Side-chain edits at the interface between a nanobody and a phage protein

One phenylalanine, the only strand residue in a site otherwise made of helices and loops, marks the surface studied here on a phage protein from Hyphomicrobiales. Leucines, an isoleucine and further aromatic residues accompany it, along with several charged side chains. Structures and effects on binding all came from computational prediction, and none was measured.

The target sequence was: MIEVQRVGEGDPLDFEVVVREGESETRHRVTMSDVKSKQLTAGKHTPERCLEAAFRFLLDREPKESILARFDMSVISRYFPEFEQELPRYLSRL

The starting nanobody was: QVQLQESGGGLVQAGGSLRLSCAASGNILSKHQVGWYRQAPGKEREFVAAISSDGSTYYADSVKGRFTISRDNAKNTVYLQMNSLKPEDTAVYYCASGFGRYWGQGTQVTVSS

Structure prediction before any mutation:
């Protein structure tokens, strides 16, 4: 279960993401520029949906404990170069 | 605890081949994407290739068709087969996993002209 909450105002957008699996949870602080959000979603989804899709992408590839505690969305492509190519698939499943 | 150890680096002539190994501790390959990265002197570290837990592979454009990433889950090891090596492939090669949390110590690859 993935919960996304906006925790700041301005640019970059600032979020807390909570990932829960049974009785364990991890918390992640994620930033994303408004421009990057629109780019990633082709303007068709909210930043919150973009983050939910991104975390589903990451969780297919990493346990929640290995996801960085703090990062900007642009960092994902550095380690997962397929991210932007694959993200639309995850957005369609929301 | 995840630990990664690279091996297989060395000196090779242009056009030659090398095979790098990334031995992992723990049950890393069933749960983590593993990638190879390289860093030449004075340059930023760059992505080379990755293999996901489901076996999907990804490559930097500069190495497509020359490099092949693979894994052996029984040996808990990821391999990078590097063919048609060029002097520009000279770098320290690192394997990494866990969204950049776990890194090996690196192995030097030197391609002479």
């Amino acid at each position: 279960m993935i919960e996304v909450q906006r925790v700041g105002e301005g640019d970059p957008l600032d979020f807390e993401v909570v990932v829960r699996e049974g009785e364990s949870e991890t918390r992640h602080r994620v930033t994303m520029s408004d421009v990057k959000s629109k780019q990633l979603t082709a303007g068709k989804h909210t930043p919150e949906r973009c983050l939910e899709a991104a975390f589903r992408f990451l969780l297919d590839r990493e346990p929640k404990e290995s996801i960085l505690a703090r990062f900007d969305m642009s960092v994902i492509s550095r380690y997962f170069p397929e991210f932007e190519q694959e993200l639309p698939r995850y957005l369609s499943r929301l | 605890q995840v630990q990664l150890q690279e091996s297989g680096g060395g000196l090779v002539q242009a056009g030659g081949s090398l095979r790098l190994s990334c031995a992992a501790s723990g049950n890393i390959l069933s749960k983590h994407q593993v990638g190879w990265y390289r860093q030449a002197p004075g340059k930023e570290r760059e992505f080379v290739a990755a293999i996901s837990s489901d076996g999907s592979t990804y490559y930097a454009d500069s190495v497509k068709g020359r490099f092949t990433i693979s894994r052996d889950n029984a040996k808990n090891t990821v391999y990078l087969q590097m063919n048609s090596l060029k002097p520009e492939d000279t770098a320290v090669y690192y394997c990494a996993s866990g969204f950049g949390r776990y890194w090996g110590q690196g192995t030097q690859v030197t391609v002479s002209s």

Numbering ran sequentially along each chain and followed no antibody scheme. Each trial edited the template, meaning the best design so far, and was compared with it. Edited residues always belonged to the binder, and their contact partners to the target.

The first trial made Q33E in CDR1. The glutamine had hydrogen-bonded to target E82, used its backbone to bond to R61 and E62, and rested against R61 and F80. Due to this edit, the predicted interaction was severely undermined. No reliable binding arrangement emerged. Glutamate cannot donate a side-chain hydrogen bond, and its charge was probably unwelcome near E62 and E82.

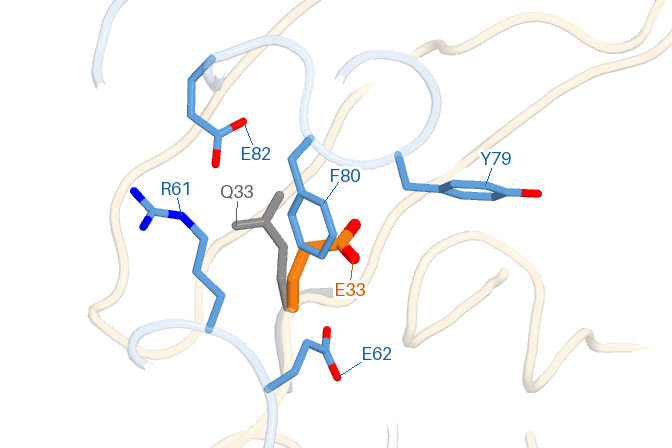
Q33E overlaid on the template's pose near R61, E62 and E82, with the old side chain gray, the new one orange and target residues blue. Dashes in these pictures mark polar contacts in a single prediction; some don't hold up in repeat predictions, and the text doesn't count them.

Trial 2 made G98T in CDR3, where glycine had only grazed target E62 and S66. The edit destabilized the modelled complex. The variant could not be placed with confidence, although a side chain branching so near the backbone may have suited this loop poorly.

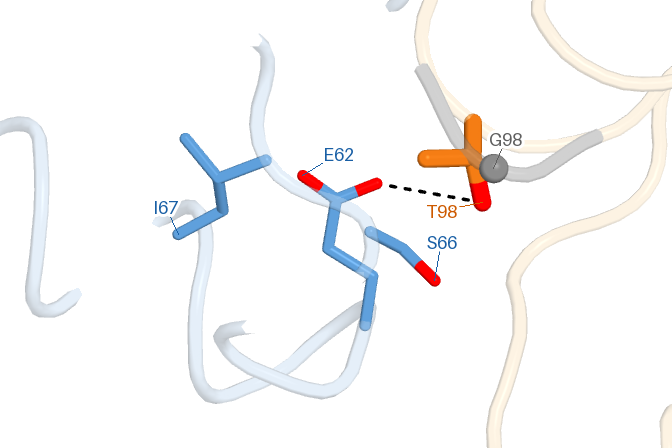
G98T with target E62, S66 and I67.

Trial 3 made F99M in CDR3. The phenylalanine had lain in a hydrophobic pocket of target L58, I67, L68, F71, V75, I76, Y79 and F80. In terms of predicted binding, this was a large improvement, and F99M entered the template. Methionine kept those partners except V75 and Y79, while binder R101 gained a bond to the S66 backbone and several hydrogen bonds elsewhere disappeared. A flexible chain may have fitted the pocket more comfortably than a rigid ring, despite touching less of it.

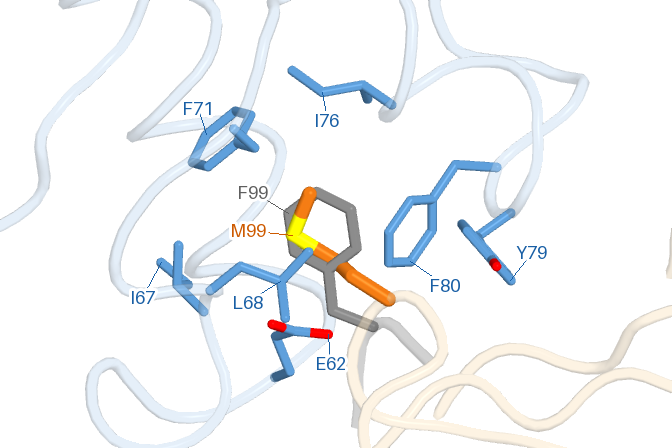
F99M among target I67, L68, F71, I76 and F80.

Trial 4 combined S53R+G98E. The CDR2 serine had brushed target D60, and the glycine E62, S66 and L68. Scored against the target, the variant showed essentially no change in predicted affinity, and the template stood. R53 bonded to the L59 and D60 backbones and lay against R61 and E62, while E98 hydrogen-bonded to S66. Binder Q33, however, exchanged its bonds to R61 and E82 for others, so gains and losses may have cancelled.

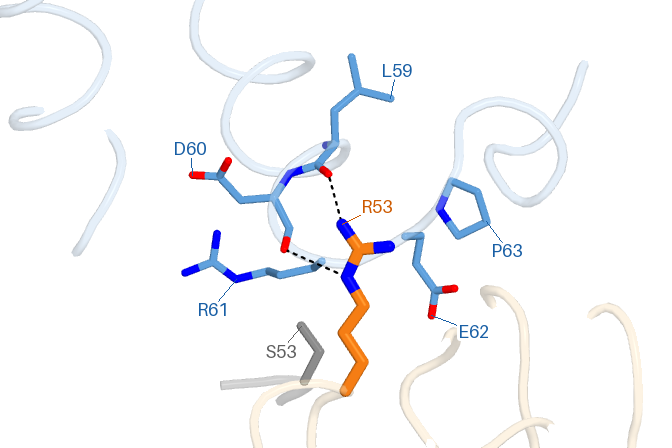
S53R with target L59, D60, R61 and E62.

Trial 5 made S53Y, again replacing the serine at the edge of target D60. The edit undermined the computed interaction. Tyrosine bonded to the D60 backbone and leaned on D60 and R61, and these added contacts did not explain the decline.

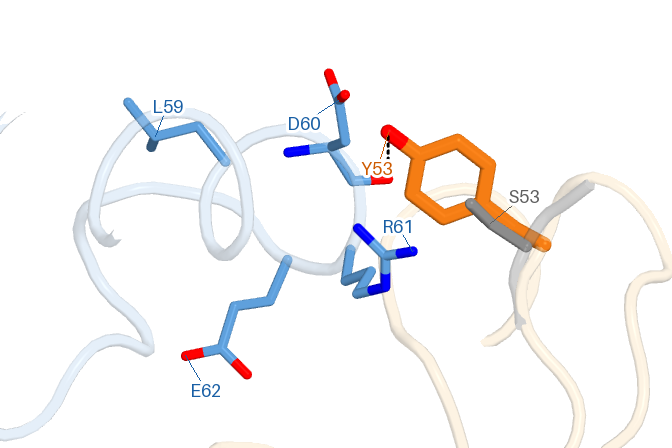
S53Y beside target D60 and R61.

Trial 6 tested S53R alone, at the same slight contact with target D60. The modelled complex was strongly destabilized. Arginine reached the L59 and D60 backbones and met R61 and E62 as in trial 4, so its contacts offered no clear cause. The comparison suggested that G98E had offset a cost in that trial.

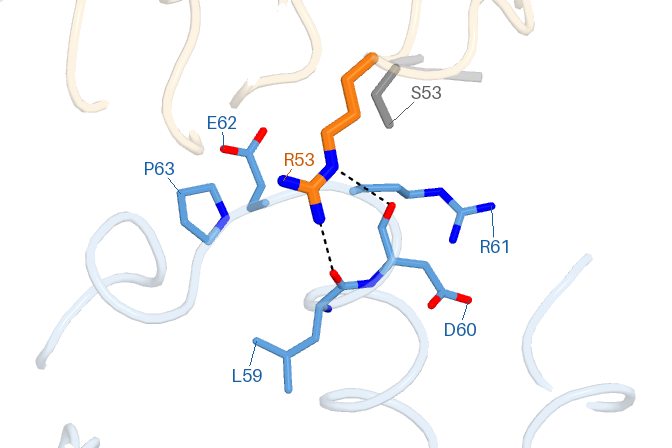
S53R alongside target L59, D60, R61 and E62.

Trial 7 made Q33N, shortening the residue that touched target F80 and bonded to E82 and the R61 backbone. For predicted binding, this was a long step backward. Asparagine retained R61 and F80 and added bonds to E62 and the Y79 backbone, but lost E82. The amide was plausibly too short to span the same distance.

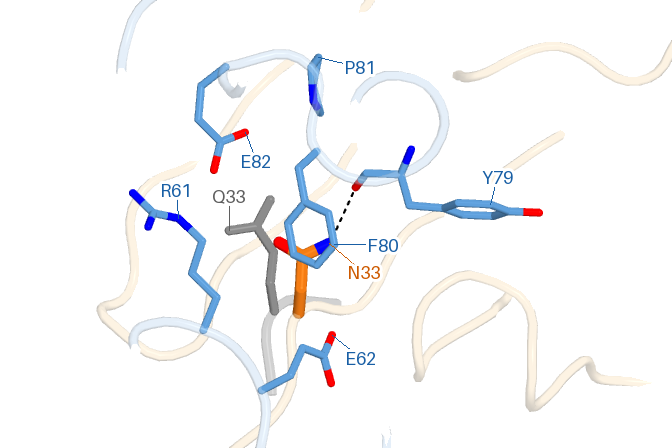
Q33N with target R61, Y79, F80 and E82.

Trial 8 made H32E in CDR1, where histidine had rested on target E62 and P63 and hydrogen-bonded to S66. The variant showed a large loss in computed affinity. Glutamate preserved these contacts but brought its negative charge close to E62, making repulsion the likely cause. Binder R101 also traded its bonds to the S66 and I67 backbones for one to the E65 backbone.

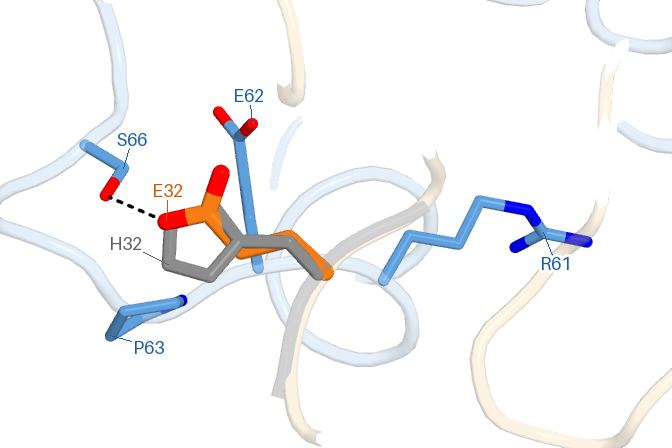
H32E next to target E62, P63 and S66.

Trial 9 made Y58G, removing a CDR2 ring that had covered target P81 and E82. Due to this edit, the predicted interaction was greatly weakened. No dependable pose remained. Aromatic rings stack well on proline, and glycine presumably left this loop of the target unsupported.

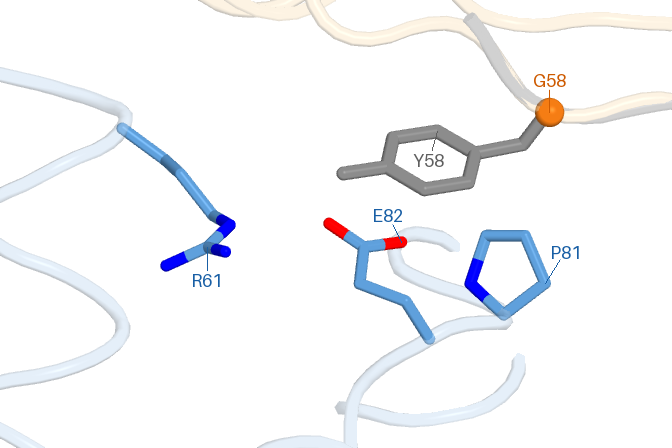
Y58G overlaid on the template's pose near target P81 and E82.

Trial 10 combined I28T+S53R. The CDR1 isoleucine had made no steady target contact, and the serine had skimmed D60. The pair stabilized the modelled complex, and both edits joined F99M in the template. T28 made no steady contact either, while R53 now lay on E62 and bonded to its backbone. Binder H32 and Q33 also gained bonds to E62. Since S53R alone had fared badly, I28T evidently mattered in this pairing, perhaps by shifting CDR1, but it was never tested by itself.

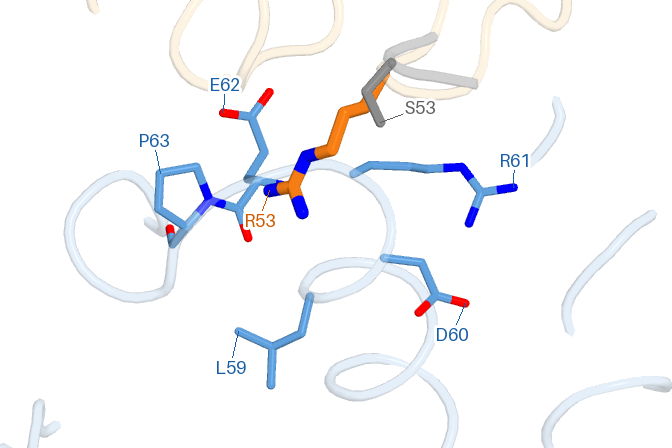
S53R with target D60, R61 and E62.

Trial 11 combined G100E+R101Q in CDR3. The glycine had scarcely met target Y79, while the arginine had bonded to the E65 and I67 backbones and rested on S66. In terms of predicted binding, the pair fell far behind the template. E100 only grazed S66 and Y79, Q101 lay against L68 without the former bonds, and binder H32 and Q33 lost their hold on E62. This trial alone could not apportion the loss.

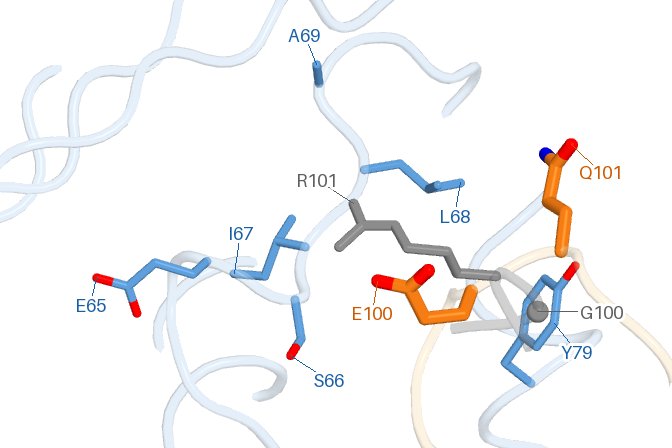
G100E+R101Q with target E65, S66, I67, L68 and Y79.

Trial 12 made Q33R, replacing the glutamine that engaged target R61, E62, F80 and E82. The result was a loss in computed affinity. Arginine formed a salt bridge with E82 but approached the like charge of R61, and both it and binder H32 lost contact with E62. With opposite charges flanking it, this position seemed to suit a neutral amide of glutamine's length.

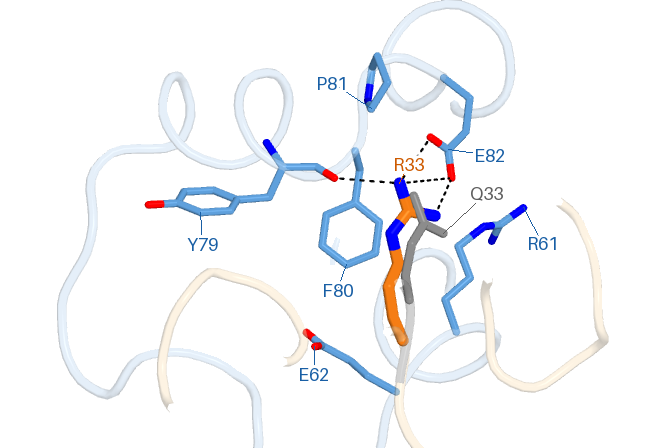
Q33R with target R61, E62, F80 and E82.

Trial 13 made R101Q alone, replacing the arginine that lay on target S66 and bonded to the E65 and I67 backbones. The predicted interaction was largely undisturbed, and the template was retained. Glutamine bonded to the S66 backbone and touched L68. A positive charge therefore appeared dispensable here, which pointed to G100E as the main liability in trial 11.

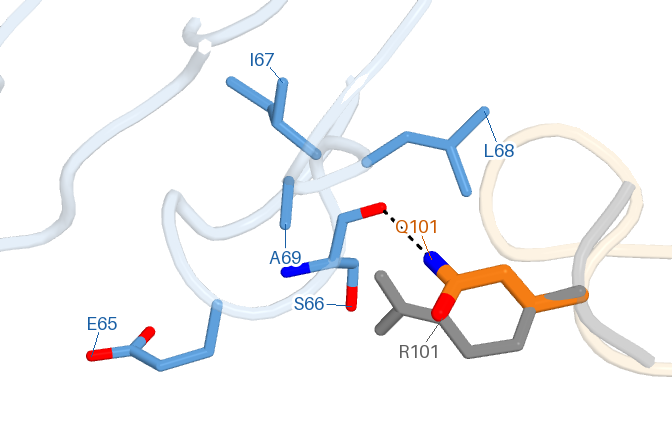
R101Q along target E65, S66, I67 and L68.

Trial 14 made R101F at the same backbone contacts with target E65 and I67. This edit sharply destabilized the modelled complex. Phenylalanine rested on S66 but formed no hydrogen bond. The exposed backbone of this stretch apparently favored a donor, which arginine and glutamine could both supply.

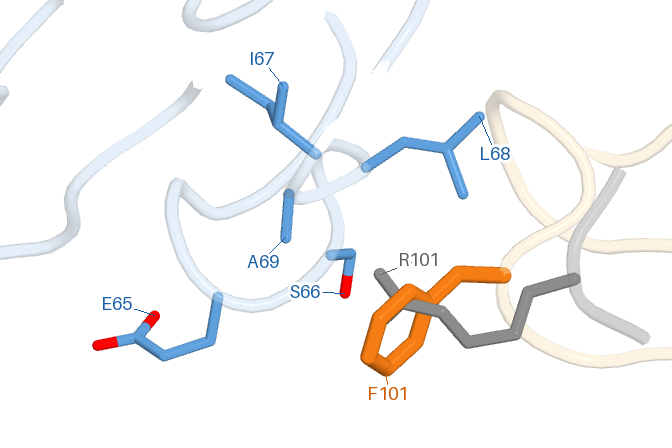
R101F along target E65, S66 and I67.

Trial 15 combined Y58V+G100M, replacing the tyrosine on target E82 and the glycine just within reach of Y79. For predicted binding, this was a major step backward. The variant had no trustworthy pose. Losing the ring and enlarging the glycine were both plausible causes, and their effects could not be separated.

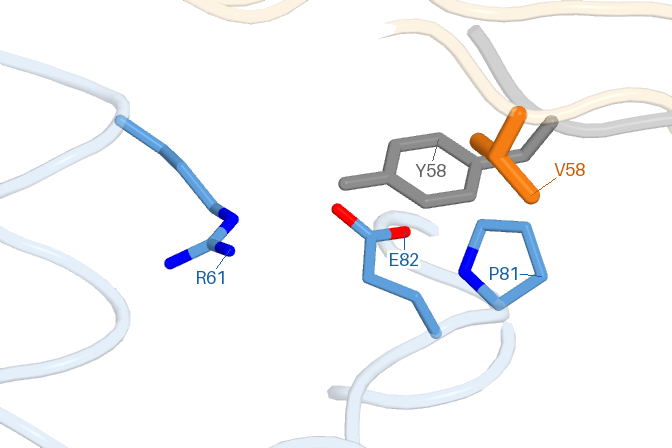
Y58V near target R61, P81 and E82.

Trial 16 made G100V, again at the glycine bordering target Y79. The variant suffered a large loss in computed affinity. Valine made only glancing contact with L68 and Y79, while binder H32 and Q33 let go of E62, as in trial 11. Glycine may have permitted a CDR3 conformation that larger residues disturbed.

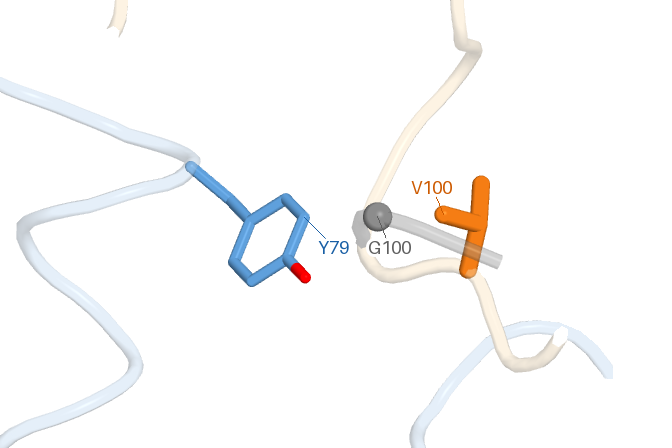
G100V beside target Y79.

Trial 17 combined M99L+R101Q. The methionine had contacted target L58, I67, L68, F71 and F80, and the arginine S66 and the E65 and I67 backbones. Due to these edits, the predicted interaction was badly undermined. Leucine kept the pocket contacts and added I76 and Y79, while Q101 touched only L68. Because R101Q alone had been neutral, M99L was the likelier cause. Branched leucine, like phenylalanine, may have adapted to the pocket less readily than methionine.

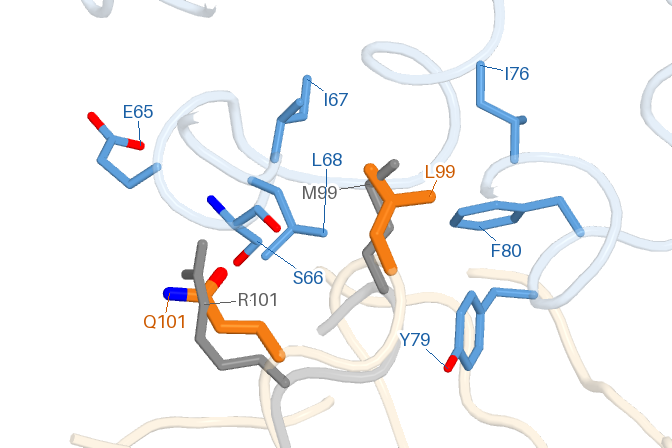
M99L+R101Q with target I67, L68, I76, Y79 and F80.

Trial 18 made G98E alone, where glycine had lightly touched target E62 and S66. The edit stabilized the modelled complex and was carried forward. Glutamate lay against S66 and hydrogen-bonded to it. Binder Q33 swapped its bond to the R61 backbone for one to the Y79 backbone, binder Y37 bonded to the R78 backbone, and binder Y58 regained P81. Unlike threonine, glutamate probably had the reach to engage the serine without crowding its own loop.

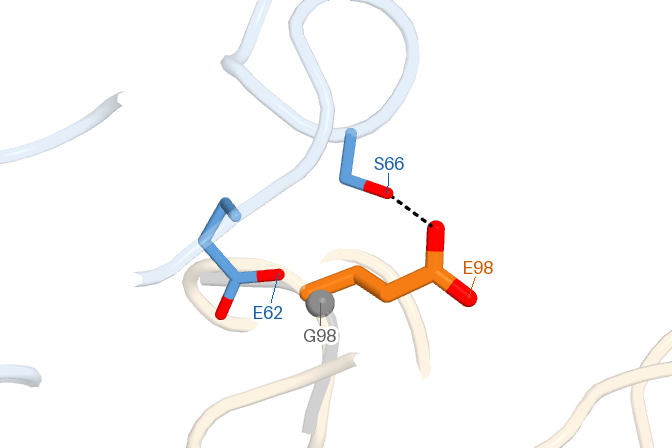
G98E with target E62 and S66.

The best design overall thus carried I28T+S53R+G98E+F99M. It had a confidently modelled interface and was predicted to bind far better than the starting nanobody.

Its sequence was: QVQLQESGGGLVQAGGSLRLSCAASGNTLSKHQVGWYRQAPGKEREFVAAISRDGSTYYADSVKGRFTISRDNAKNTVYLQMNSLKPEDTAVYYCASEMGRYWGQGTQVTVSS

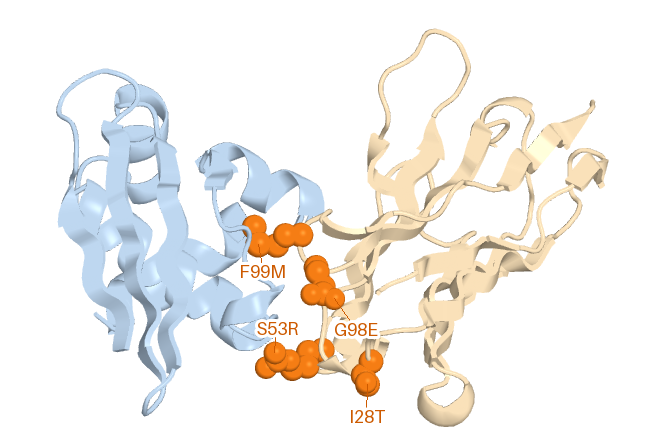
The final complex, with the target pale blue, the binder pale orange and side chains changed from the start as orange spheres.

Taken together, the predictions favored a flexible, unbranched hydrophobic residue, methionine, at binder position 99, in the target pocket of L58, I67, L68, F71 and F80. Around it they favored histidine at 32 against E62 and P63, glutamine at 33 reaching E82, and tyrosine at 58 over P81 and E82. Along the target's E65 to L68 stretch, they preferred glutamate at 98 and a long hydrogen-bond donor at 101, with glycine kept between them at 100. The binder's framework residues Y37, F47 and W103, never varied, supplied aromatic contacts with Y79 and P81. Arginine at 53 was part of a gain only alongside threonine at 28.

The predictions disfavored an acid at binder position 32, a charge or shorter chain at 33, removal of the ring at 58, threonine at 98, a ring or branch at 99, a side chain at 100 and phenylalanine at 101. Extra contacts alone were a poor guide to predicted affinity, which seemed to depend more on shape and neighbouring charge.